The starting design was a 74-residue minibinder that laid its first and third helices against a helix and neighbouring loops of its target, a BRCT domain-containing protein from Bacteroidales.

Target sequence: MDDQPKTNNNYFNQPSEDVLEENEEHLSNYQITQNELENIDLIGKGIVITGNFSIEREEIKTFLMKIGGQIKSGITGKVDFVFAGEDCGWSKIQKINDLNQSKKANIRILNEADLNYLIKKYGI

Starting design: PSKKELKKILVSTMESLQEIVDKIYPDEEEQEEREKKKGVKLSPAAKARRKAIKKTILLTLQRIFVTILDIIDA

Every structure and outcome here was computed, and none was measured at the bench.

The binder's V11, M14, F65 and L69 formed a hydrophobic patch over the target helix bearing K61, T62, M65 and K66. Beside it, binder Q18 and Q62 hydrogen-bonded to the target's backbone, while binder E15, D22 and E29 paired with target K61, K72 and K104, respectively.

Under the first edit, Q18→M, the predicted interface became weaker. In helix 1, the glutamine had rested on target Q70 and hydrogen-bonded to the backbone of target I71. Methionine is similar in length but lacks the amide, which may explain why this candidate could not be docked with confidence.

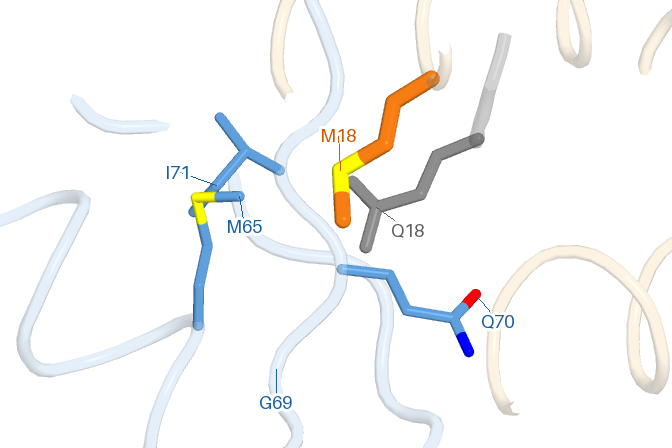
Q18→M near target M65, G69, Q70 and I71, with the old side chain in gray, the new one in orange and target residues in blue. Throughout, dashed lines are the polar contacts of just the one model drawn; a bond that most other predictions lack is treated as absent in the text.

For M14→W, binding was expected to be weaker than that of the running best, still the starting design. The helix 1 methionine had lain against target M65, and tryptophan left no reliable placement. A rigid double ring may have been too bulky to replace a flexible chain there.

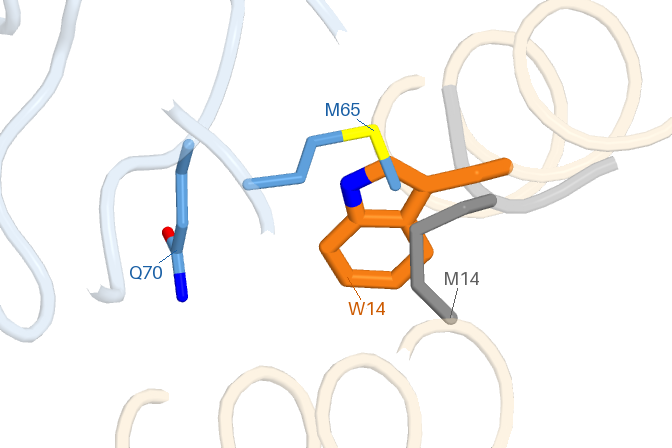
M14→W beside target M65 and Q70.

The E29→N candidate was predicted to bind more strongly and became the running best. In helix 2, the glutamate's salt bridge to target K104 gave way to a glancing contact, while binder Q18 gained a hydrogen bond to the backbone of target G69. Losing a charge pair does not explain an improvement, though the binder may have settled differently as a result.

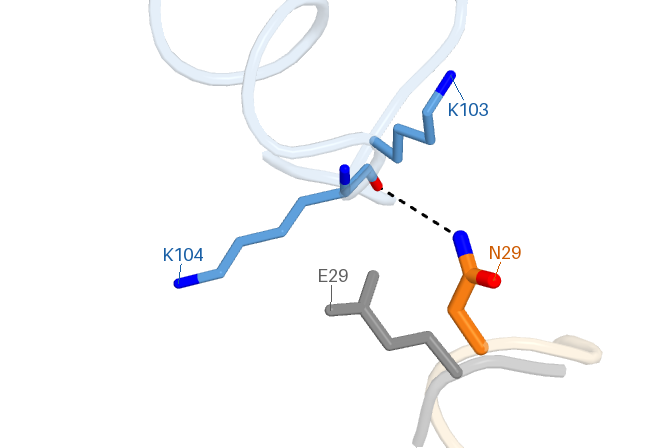
E29→N near target K103 and K104, with the old binder laid onto the new pose.

Q18→S/L58→K hurt modelled binding badly. Both original residues had leaned on target Q70, the leucine from helix 3, and Q18 had also bonded to the backbone of target G69. No dependable pose emerged. Serine may have been too short for that bond, or lysine unwelcome near a lysine-rich surface, but the two effects could not be separated.

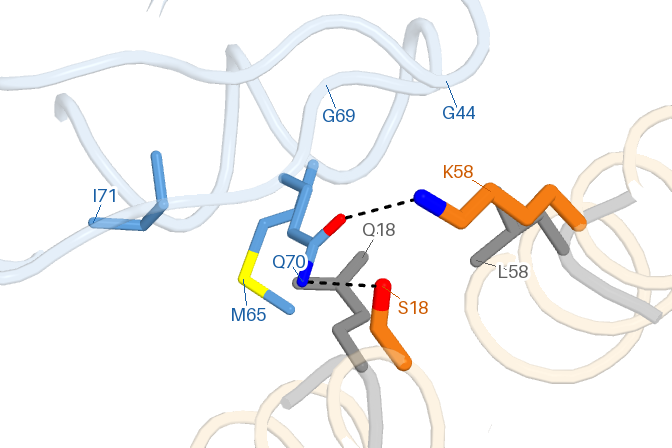
Q18→S/L58→K with target G44, M65, G69, Q70 and I71.

Under V11→I/D22→E, the computed interface became much weaker. In helix 1, V11 had nestled among target K61, T62 and M65, and D22 had paired with target K72. Each edit added just one carbon, yet the binder's position became uncertain, suggesting that at least one site was sensitive to size.

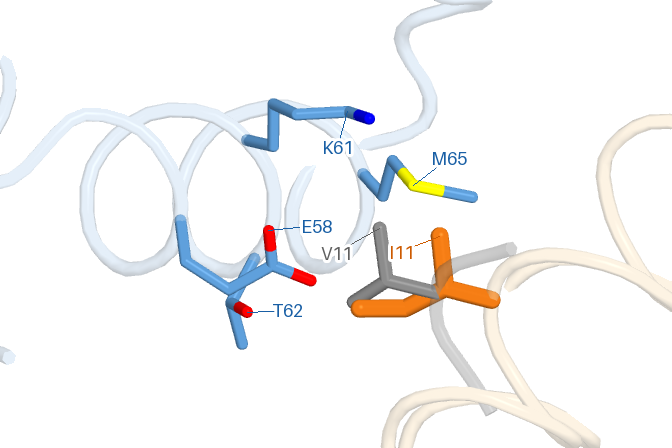
V11→I among target E58, K61, T62 and M65.

For Q18→I, expected binding was far weaker than the running best's. Isoleucine's side chain could not reproduce the hydrogen bond to target G69, and no trustworthy pose was found. Together with the methionine result, this suggested that the site beside target Q70 preferred a polar group.

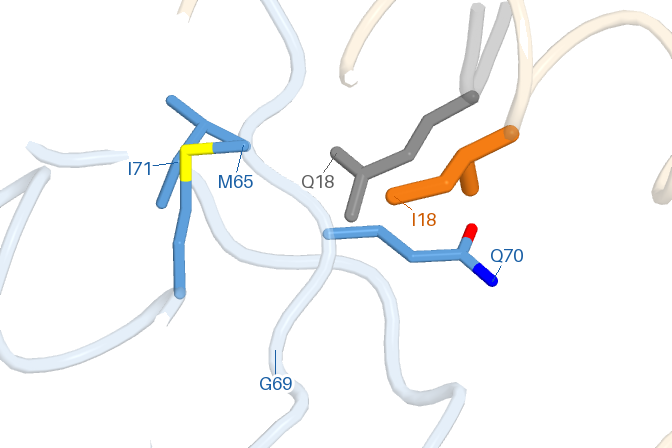
Q18→I beside target M65, G69, Q70 and I71.

The E30→P candidate was modelled as binding much more weakly. The helix 2 glutamate had lain against target K78 and formed a salt bridge with it. Proline removes both the charge and a backbone hydrogen-bond donor, and it restricts the chain, any of which might explain the lack of a settled pose.

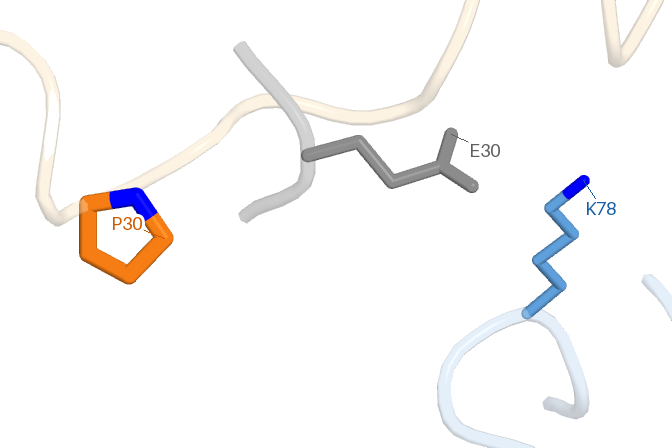
E30→P near target K78, with the variant laid onto the earlier design's pose.

L58→G/Q62→H helped predicted binding greatly, and both edits joined E29→N in the running best. In helix 3, Q62 had rested on target G68 and hydrogen-bonded to the backbone of target K66. Histidine kept that packing and bonded to the backbone of target M65, K66 and G68, while glycine all but gave up leucine's contact with target Q70.

Elsewhere, binder D27 gained packing and a salt bridge with target K78, and binder N29 came to rest on target K104. Binder E15 and V66 lost their contacts with target M65 and K66, respectively, and Q18 lost its bond to target G69. The imidazole plausibly suited the exposed backbone where the target helix ends, and glycine may have made room, but neither edit was tested alone.

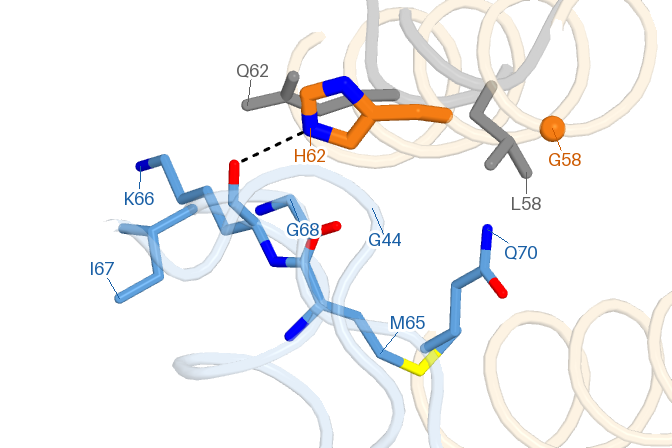
L58→G/Q62→H with target M65, K66, I67, G68 and Q70.

Under D27→W/E30→P, the modelled interface became weaker. D27, in the binder's loop, and E30 had both formed salt bridges with target K78, and neither replacement kept a consistent hold on the target. Losing the acids around that lysine was a likely cost, although each edit's share was unclear.

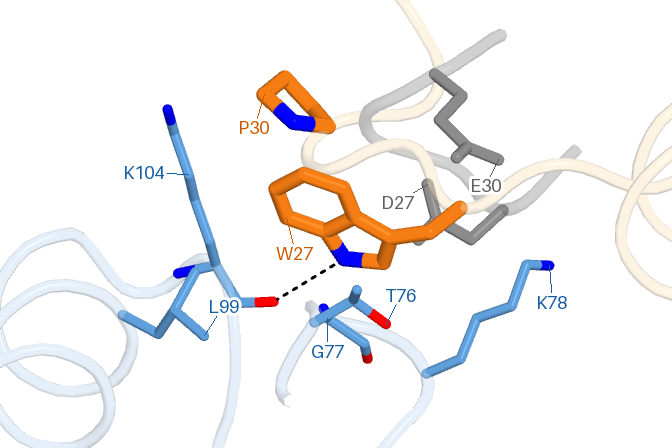
D27→W/E30→P near target T76, G77, K78, L99 and K104.

For Q18→H, binding was expected to be stronger than the running best's, and the edit was carried forward. By this stage the glutamine only lay against target Q70, and histidine did the same, so the contacts did not explain the gain. A flat, polar ring may have fitted better than methionine, isoleucine or serine, though those were tried in earlier designs where Q18 still had a backbone bond to lose.

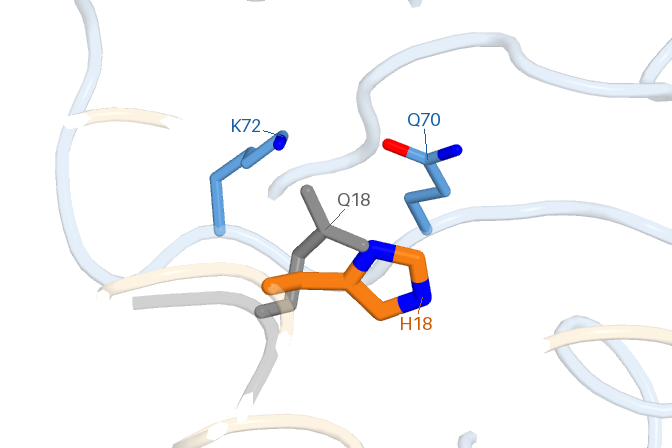
Q18→H beside target Q70 and K72.

The E15→I candidate was predicted to bind about as strongly as the running best and was not kept. The helix 1 glutamate had touched target K61 and I71, forming a salt bridge with the lysine, whereas isoleucine lay against target M65 and I71. New hydrophobic contact apparently made up for the lost charge pair.

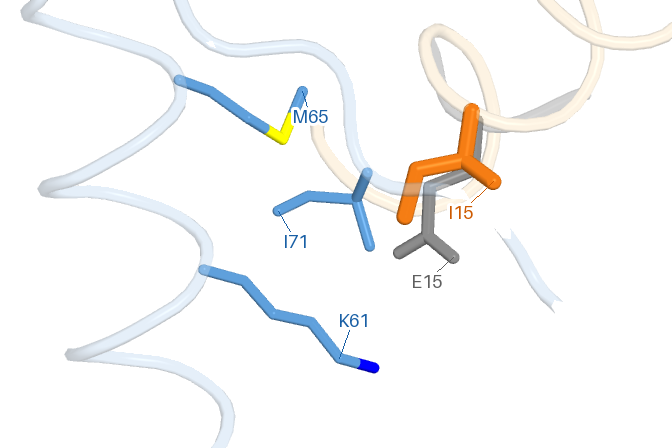
E15→I among target K61, M65 and I71.

E30→D/H62→T hurt computed binding. Aspartate preserved the salt bridge with target K78, but threonine only grazed target M65, K66 and G68, whose backbone the histidine had hydrogen-bonded. That pointed to threonine's short reach as the likelier cause, without isolating it.

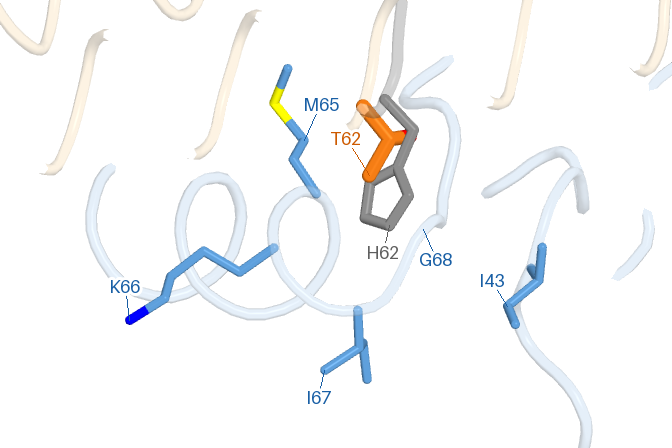
H62→T with target I43, M65, K66, I67 and G68.

Under G58→R, the predicted interface became far weaker. Glycine had scarcely met target Q70, and with arginine the binder could not be placed reliably. As with the earlier candidate carrying lysine here, a long, positive side chain may have crowded the interface or been repelled by the target's lysines.

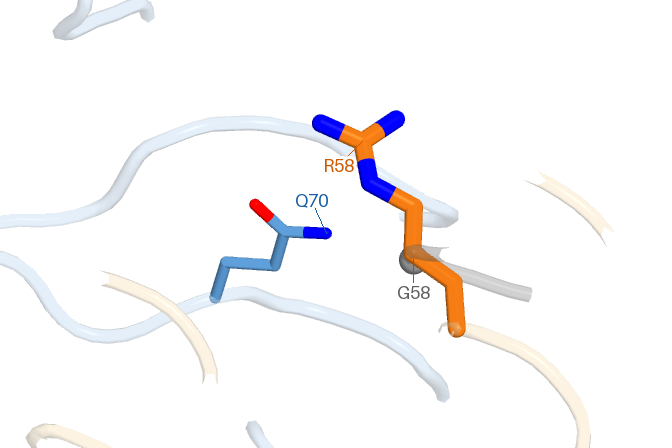
G58→R beside target Q70.

For V11→H/F65→W, expected binding fell far below the running best's. Binder V11 had covered target K61, T62 and M65, while F65, from helix 3, had covered target T62, M65 and K66. No convincing pose remained, perhaps because the hydrophobic patch had to absorb both a polar ring and extra bulk.

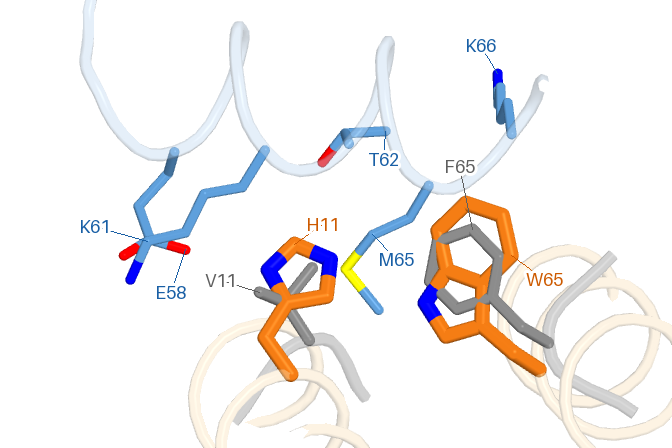
V11→H/F65→W with target E58, K61, T62, M65 and K66.

With F65→W alone, the binder was also modelled as binding much more weakly. Tryptophan still covered target T62, M65 and K66, but binder H62 lost its backbone bonds to target K66 and G68, merely resting against K66, and binder E15 lost its packing with target K61. The larger ring seemed to disturb its neighbours. It was damaging enough by itself that the effect of V11→H remained unknown.

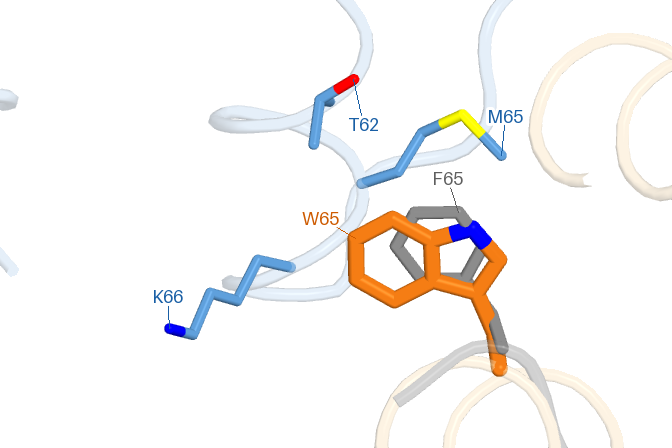
F65→W against target T62, M65 and K66.

K4→Q neither helped nor hurt predicted binding appreciably, so the lysine stayed. Near the start of helix 1, it had formed a salt bridge with target E56, whereas glutamine made no lasting contact. That peripheral pair probably contributed little, as is common for charges exposed to water.

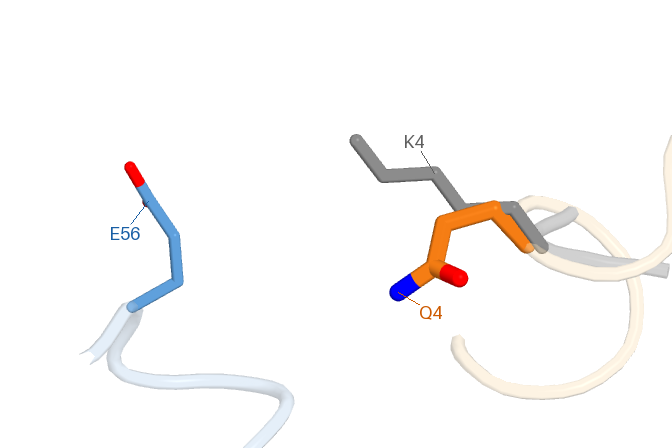
K4→Q near target E56.

Under F65→K, the computed interface became far weaker. Phenylalanine had spread across target T62, M65 and K66, and lysine left the binding pose unresolved. It probably failed to replace that flat, nonpolar surface while bringing a positive charge close to target K66. Taken with tryptophan, this suggested that both size and chemistry mattered here.

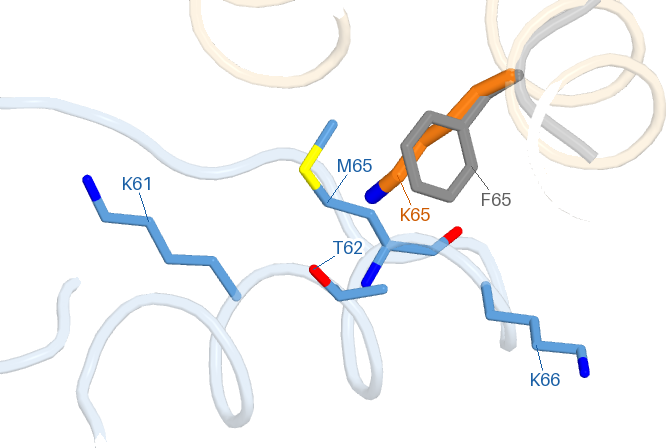
F65→K near target K61, T62, M65 and K66, with the variant laid onto the earlier design's pose.

The best design overall carried Q18→H/E29→N/L58→G/Q62→H. It was predicted to bind far better than the starting design, with a confidently modelled interface.

Final design: PSKKELKKILVSTMESLHEIVDKIYPDENEQEEREKKKGVKLSPAAKARRKAIKKTIGLTLHRIFVTILDIIDA

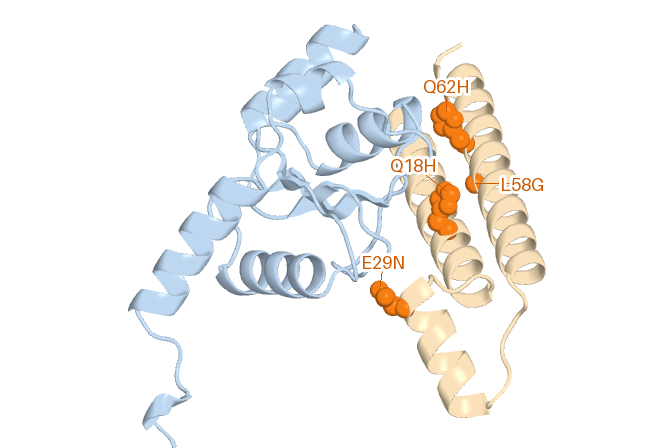
The whole final complex, with the target in pale blue, the binder in pale orange and the side chains that differ from the start as orange spheres.

For this target, the predictions favored a closely fitted hydrophobic patch over target T62, M65 and K66, supplied by binder V11, M14, F65 and L69. Next to it, they favored histidine at binder position 62 to engage the backbone at the end of the target helix, paired with glycine at 58, and histidine at 18 against target Q70. Acids at binder positions 22, 27 and 30 matched target K72 and K78, although their value was inferred only from contacts and from paired or proline edits. Not every salt bridge mattered: binder positions 4 and 15 tolerated neutral replacements, and 29 did better as asparagine.

The predictions argued against tryptophan at binder position 14 or 65, long positive side chains at 58 or 65, methionine or isoleucine at 18, proline at 30 and, less certainly, a short side chain at 62.